Mutating a two-helix minibinder against Runella TonB

The target is TonB from Runella, possibly just one domain of the protein: MKLLQWKWCGIALCFFVSLSVVAQNNTSREPVFSFVEQPPSFKGGKDSLSLFLRKHFVNPEAAKSANVNCKVMVKFIVEPTGQLSDIELAWSAGHGCDEESLRVVKLFPPWEPGRQSGKAVRVRVHLTLNYPFQ

The starting binder has 68 residues: SLKTLIESVIFETLLTSEVIKDNIKELEKVRKEGKDKEKEKEIIKQIFKAIKIFKIHLKILYYALRNA

Folding the sequences together gives this model.
């Protein structure tokens, strides 16, 4: 009875190690595309993306005080799973808009992945965020 | 308006320059990680596509500015 339980514990340890190696390899091995037959998209399309941005964006105090419009570009990879990785600022607007834009992008639900020859692939997206804060 | 079109084309030109820059970084990464010539060929194709688009945007911008 006790020897059987000990064997099951050993098997569980082997599974955890295997999962870690697979996750690491997926992250570093596959190329990132910019142009694919089917581009990635926000689920529900542009209208749903616009609604999401409008719902979650909080106009920064520095931008309000300066009375400026913010135009920020964020870039990220849409993984084959639809999850986002490597979320980075591509163009800065300052006035707190950069940090707020990164925060909102990190809240995105999974995207529809890009596809090449019917296969989901890693695709980098450059997303422009225009804030009409006049 | 013509001003709005020019500003839009300027932005698309700059966006395409970011795409070229990102693909050059990806090429450097793939060359560092190993001698995977198929991955290298794919990224080089992506760079040429981006350069072609960049050239088209510059041409559109040139003609838009001449008509301003």
């Amino acid at each position: 009875m006790k020897l059987l339980q000990w064997k099951w514990c050993g098997i569980a340890l082997c599974f955890f190690v295997s999962l870690s190696v697979v996750a690491q390899n997926n992250t570093s091995r596959e190329p990132v595309f910019s142009f694919v037959e089917q581009p990635p998209s926000f689920k529900g399309g542009k209208d749903s993306l616009s609604l999401f941005l409008r719902k979650h964006f909080v106009n920064p105090e520095a931008a309000k005080s300066a009375n400026v419009n913010c135009k920020v570009m964020v870039k990220f990879i849409v993984e084959p799973t639809g999850q986002l990785s490597d979320i980075e600022l591509a163009w800065s607007a300052g006035h707190g808009c950069d940090e707020e834009s990164l925060r909102v992008v990190k809240l995105f639900p999974p995207w529809e992945p890009g596809r090449q020859s019917g296969k989901a692939v890693r695709v980098r997206v450059h997303l422009t965020l225009n804030y009409p804060f006049q | 308006s013509l001003k709005t079109l020019i500003e839009s084309v300027i932005f698309e030109t700059l966006l395409t320059s970011e795409v070229i820059k990102d693909n050059i970084k990806e090429l450097e990464k793939v060359r560092k990680e190993g001698k995977d010539k198929e991955k290298e060929k794919e990224i080089i194709k992506q760079i040429f596509k981006a350069i072609k688009i960049f050239k088209i945007h510059l041409k559109i911008l040139y003609y838009a500015l001449r008509n301003a």

The site on TonB combines a mostly loop stretch, S28 to F35, with a strand surface that includes K71, M73, K75, W91, R124, H126 and T128. The binder's first helix lays F11, L14 and L15 on the strands, pairs D22 with TonB's K75, and reaches the loop through N23 and E26. Its second helix lines up along TonB's P31, F33 and F35.

All structures and outcomes here are computed from modelled interfaces, and none is measured. Each variant is built on the best design so far, the incumbent, and compared with it.

With A50->G, the predicted interface is better than the starting one. Alanine on the second helix rests against TonB's F35, whereas glycine hardly reaches it. Elsewhere, binder V19 gains contact with TonB's H126, and binder E18 loses its hold on W91. Removing the methyl group may let the helices settle differently, though the contacts give no clear reason for the gain. G50 is carried forward.

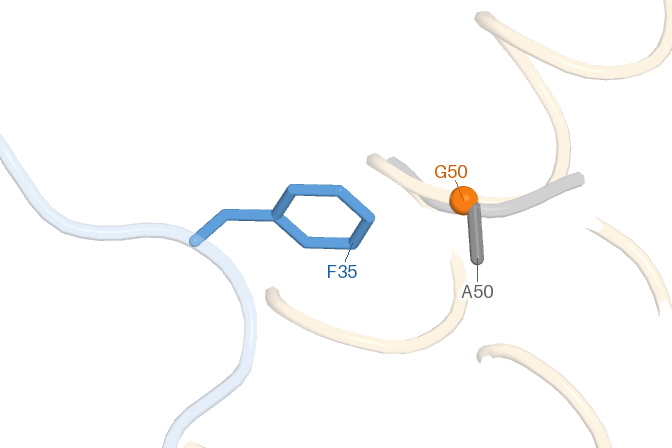
A50->G beside TonB's F35, with the old side chain gray, the new one orange and target residues blue. Here and below, any dashes link polar atoms that lie close in one sampled model; only those that persist from model to model count as bonds in the text.

In this model, K29->R leaves the binder better at binding TonB. The first-helix lysine has no steady partner, while arginine hydrogen-bonds to the backbone of TonB's S28 and E30, despite lying near the positive R122. Its branched tip offers several donors, which may help, although these bonds need not be the cause. R29 joins the incumbent.

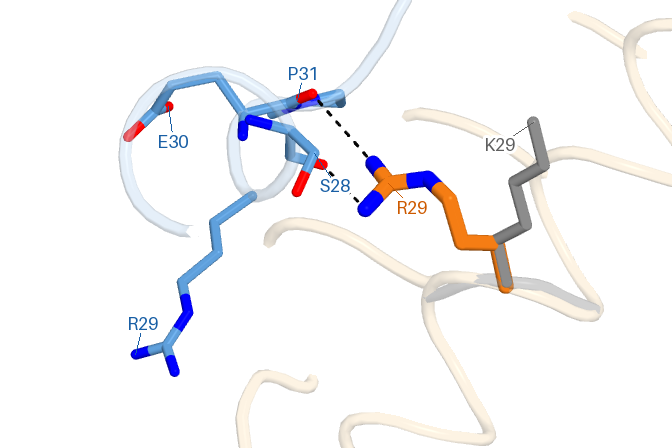
K29->R with TonB's S28 to P31.

L15->M, D22->N and E26->D together yield a far looser predicted binder, with no reliable pose. In the incumbent, these first-helix residues touch TonB's M73, K75 and V32, respectively, among others. Asparagine cannot keep the salt bridge to K75, and aspartate may be too short to reach the V32 backbone, but the blame cannot be divided.

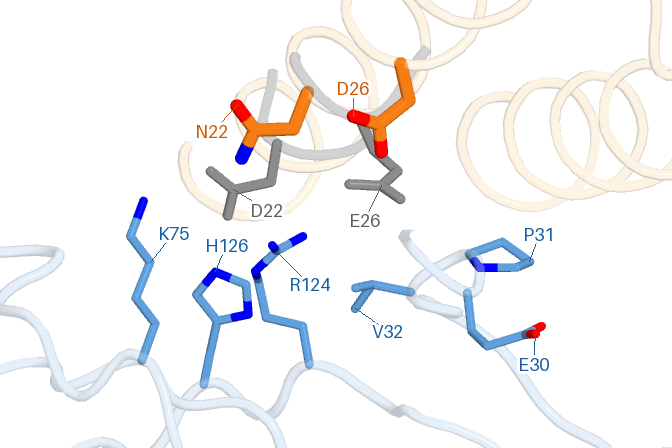
D22->N and E26->D with TonB's V32, K75, R124 and H126.

The short version for L15->K: likely no change in binding. Lysine keeps leucine's packing against TonB's M73 and H126, presumably through its hydrocarbon stem, and adds a hydrogen bond to the H126 backbone. The extra bond brings no evident benefit, and L15 stays.

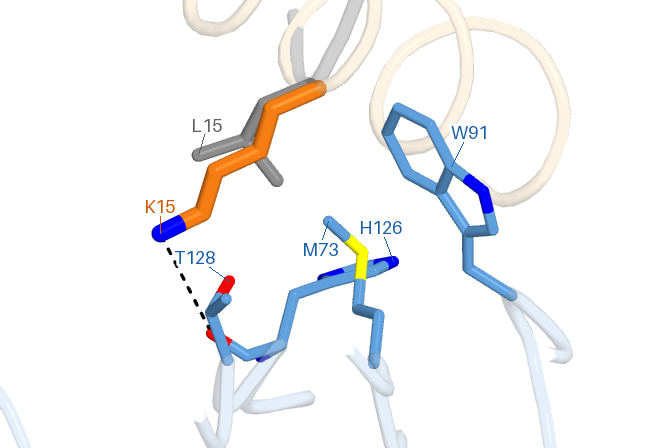
L15->K with TonB's M73, W91, H126 and T128.

Next to the incumbent, the K59->A variant is predicted to bind about equally well. Neither side chain at this second-helix position has a steady contact with TonB, so there is little to gain or lose. K59 remains.

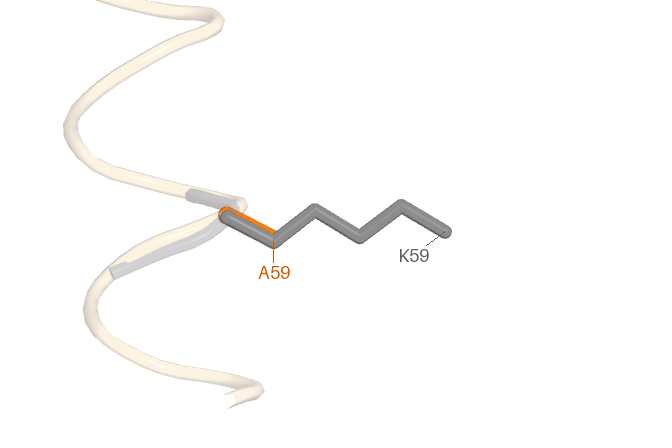
K59->A, with no target residue close enough to draw.

E33->D appears to have little effect on predicted binding. The first-helix glutamate lies against TonB's R29, and the shorter aspartate only grazes it. That contact seems to count for little, and the incumbent stands.

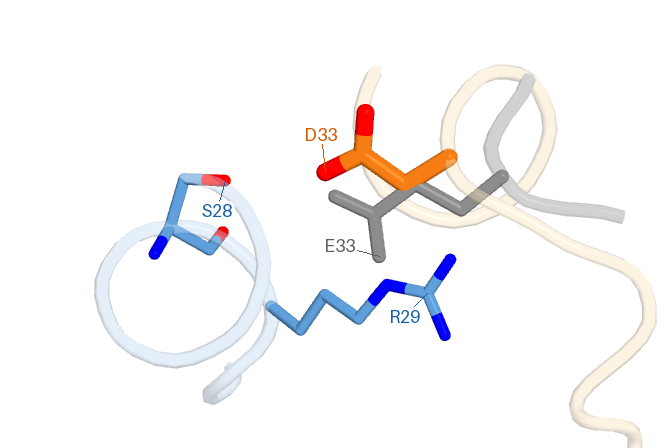
E33->D with TonB's S28 and R29.

For E26->Y, R29->E and E42->Y combined, the modelled interface is far worse. Binder Y26 still packs on TonB's V32 and bonds to its backbone, and Y42 still meets F33. Binder E29 loses arginine's backbone bonds, and binder I43 comes away from TonB's P31. This variant alone cannot show which change matters, and all three are dropped.

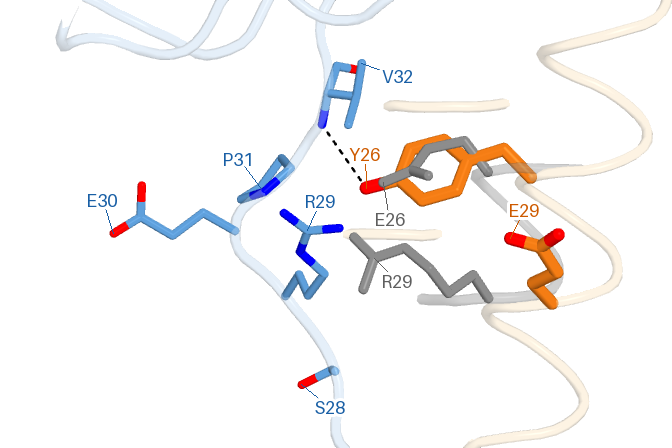
E26->Y and R29->E with TonB's S28 to V32.

In the model, R29->L leaves the binder no better or worse at binding. Leucine gives up the bonds to TonB's S28 and E30, but also ends the like-charge encounter with R122. Meanwhile, binder E26 gains a salt bridge to TonB's own R29 and packs on P31, which may compensate. The binder keeps its arginine.

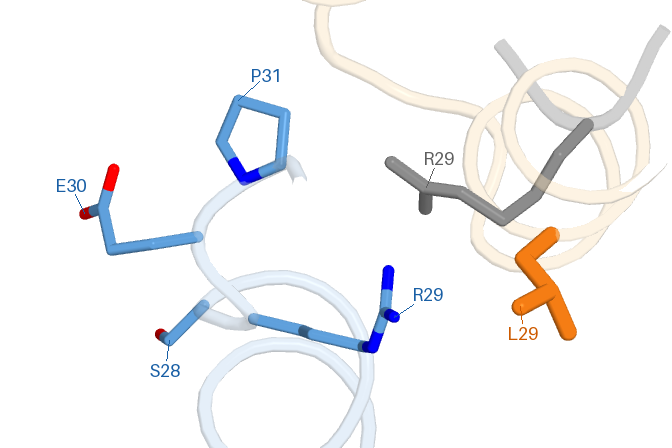
Binder R29->L with TonB's S28 to P31.

L15->I, E42->K and I53->F yield a binder predicted to match the incumbent. Binder I15 holds TonB's M73 but loses H126, while K42 and F53 preserve the second helix's contacts with F33 and F35. Reversing the charge at 42 is tolerated in this company, perhaps because either stem can lie on an aromatic ring. None is adopted.

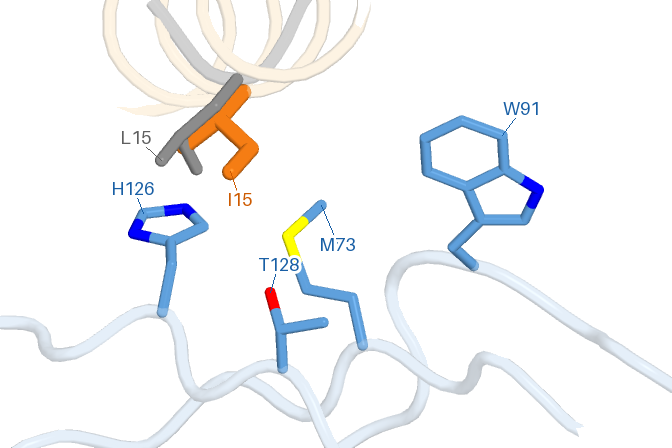
L15->I with TonB's M73, W91, H126 and T128.

For K49->W, the forecast is essentially unchanged binding. Both lysine and tryptophan pack on TonB's F35 from the second helix. The large ring finds no additional partner, and K49 stays.

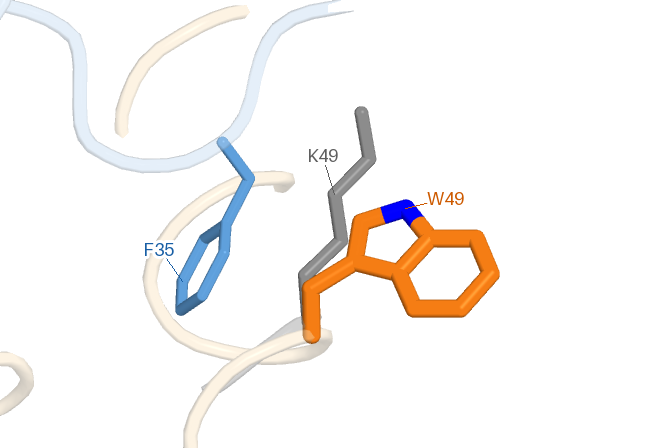
K49->W beside TonB's F35.

Against the incumbent, the R29->E variant is expected to bind about as well. The glutamate loses the backbone bonds and leans on TonB's R29, which again forms a salt bridge with binder E26. Binder I43 also picks up TonB's F33. Arginine is retained, but its bonds look replaceable, and the earlier triple's loss probably involves the tyrosines at 26 or 42.

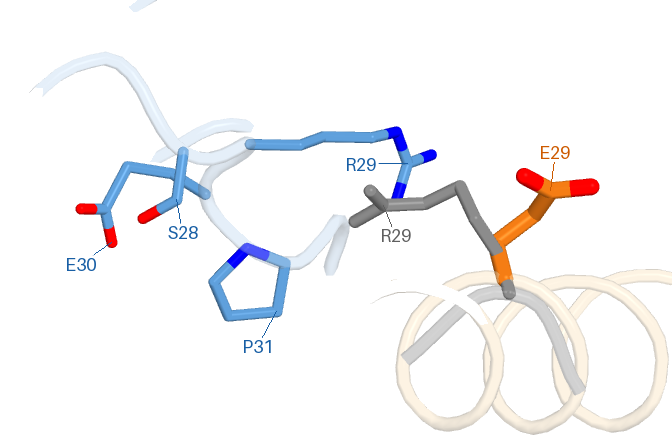
Binder R29->E with TonB's S28 to P31.

V19->L appears to impair predicted binding severely. On the first helix, valine contacts TonB's F35, and leucine touches both F35 and H126. Nearby, binder D22 gains a salt bridge to TonB's R124 but stops packing on K75. The longer side chain may be crowding a snug spot between loop and strands and shifting its neighbours. V19 stays.

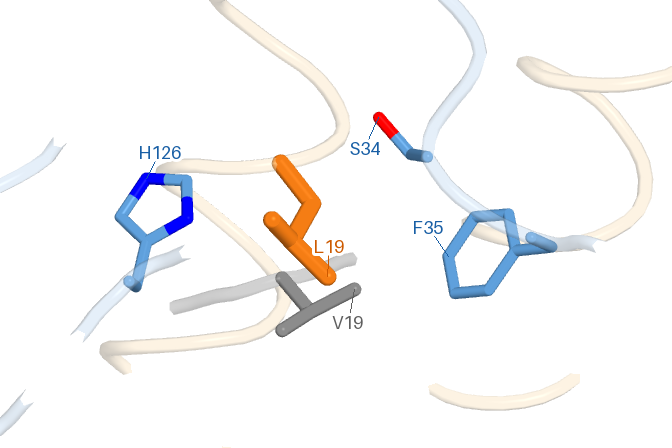
V19->L with TonB's S34, F35 and H126.

The predicted interface with E26->L is far worse than the incumbent's, and the binder has no dependable pose. Glutamate both packs on TonB's V32 and hydrogen-bonds to its backbone, a bond that leucine's side chain cannot make. Since the tyrosine variant kept those contacts and still fared badly, glutamate's shape or charge may matter too. E26 is kept.

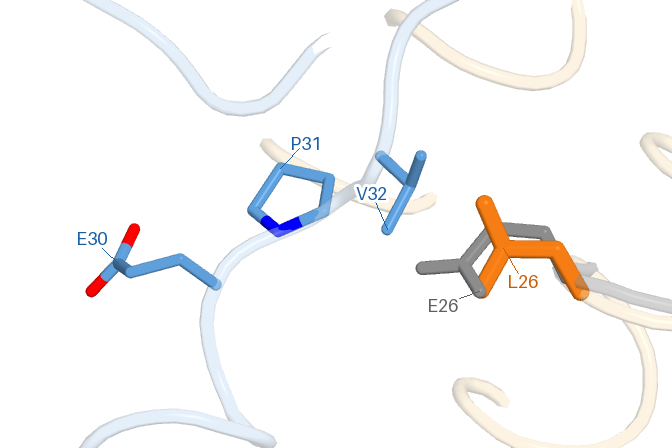
E26->L, laid onto the earlier design's pose, with TonB's E30, P31 and V32.

In this model, F11->L, E26->N and R29->H leave the binder much worse at binding. Binder F11 spans TonB's K71, M73, W91 and T128, whereas leucine reaches only W91. Binder N26 loses V32, and H29 has no steady partner. Both the smaller footprint at 11 and the loss of E26 are plausible causes, and the set is discarded.

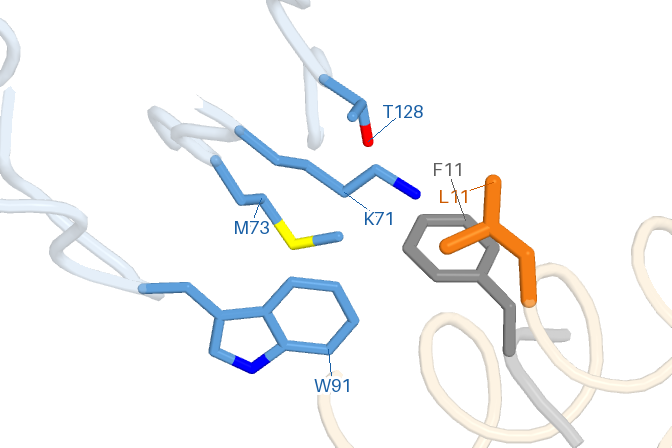
F11->L with TonB's K71, M73, W91 and T128.

Q46->M yields a much looser binder in the prediction. From the second helix, glutamine packs on TonB's F33 and F35 and hydrogen-bonds to the backbone of S34 and F35. Methionine touches all three residues but makes neither bond. The exposed backbone seems to need a polar partner, so Q46 stays.

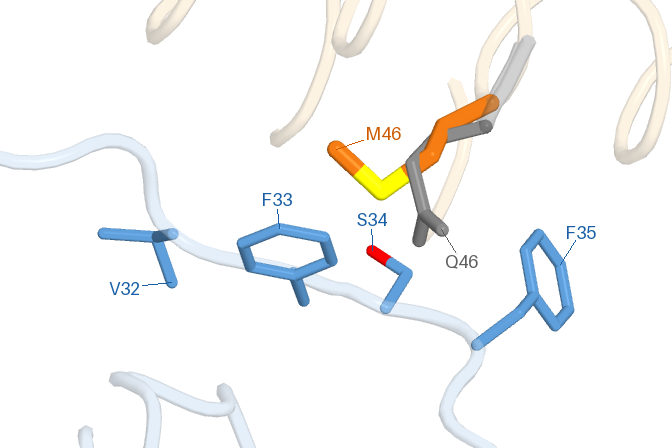
Q46->M with TonB's V32 to F35.

The short version for L2->Q, V30->I and E42->L: likely better binding. On the first helix, position 2 has no steady contact before or after, and I30 just brushes TonB's R29 and P31, where valine had no regular partner. On the second, L42 takes over glutamate's packing on TonB's F33. A nonpolar side chain should suit that ring, but no variant isolates it. All three are carried forward.

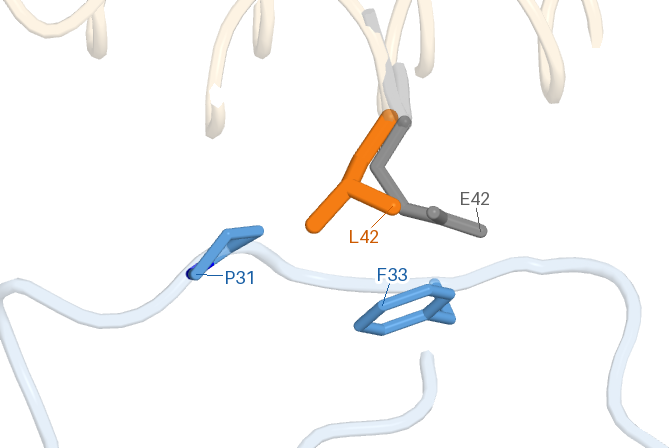
E42->L with TonB's P31 and F33.

The best design overall carries L2->Q, K29->R, V30->I, E42->L and A50->G. It has a confidently modelled interface and is predicted to bind far better than the start: SQKTLIESVIFETLLTSEVIKDNIKELERIRKEGKDKEKEKLIIKQIFKGIKIFKIHLKILYYALRNA

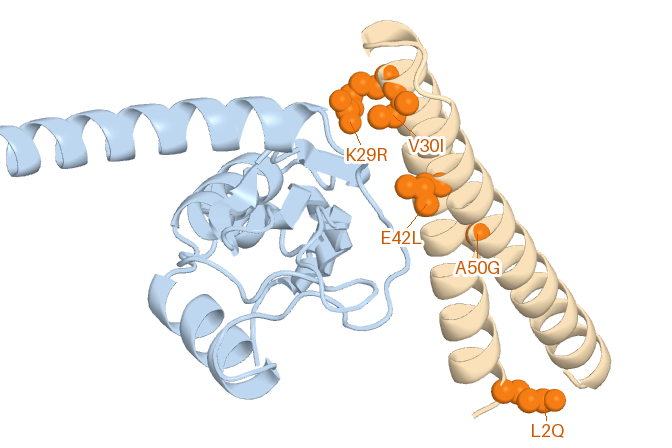
The final complex, with TonB pale blue, the binder pale orange and the side chains that differ from the start as orange spheres.

Against this site, the predictions favor a binder that meets the backbone of TonB's loop with polar side chains: glutamate at binder position 26 for V32, and glutamine at 46 for S34 and F35. They also favor staying small near TonB's F35, with valine at 19 and glycine at 50. On the strands, the best design keeps the broad ring of binder F11 and the salt bridge from binder D22 to TonB's K75, though both were only changed alongside other residues.

There is more freedom elsewhere on the binder. Arginine at 29 beats lysine, yet leucine and glutamate do about as well as arginine. Positions 15, 42, 49 and 53 accept more than one side chain with hydrocarbon to pack, and 33 and 59 seem undemanding. The changes to avoid, by these predictions, are a longer side chain at 19 and purely nonpolar replacements at 26 or 46.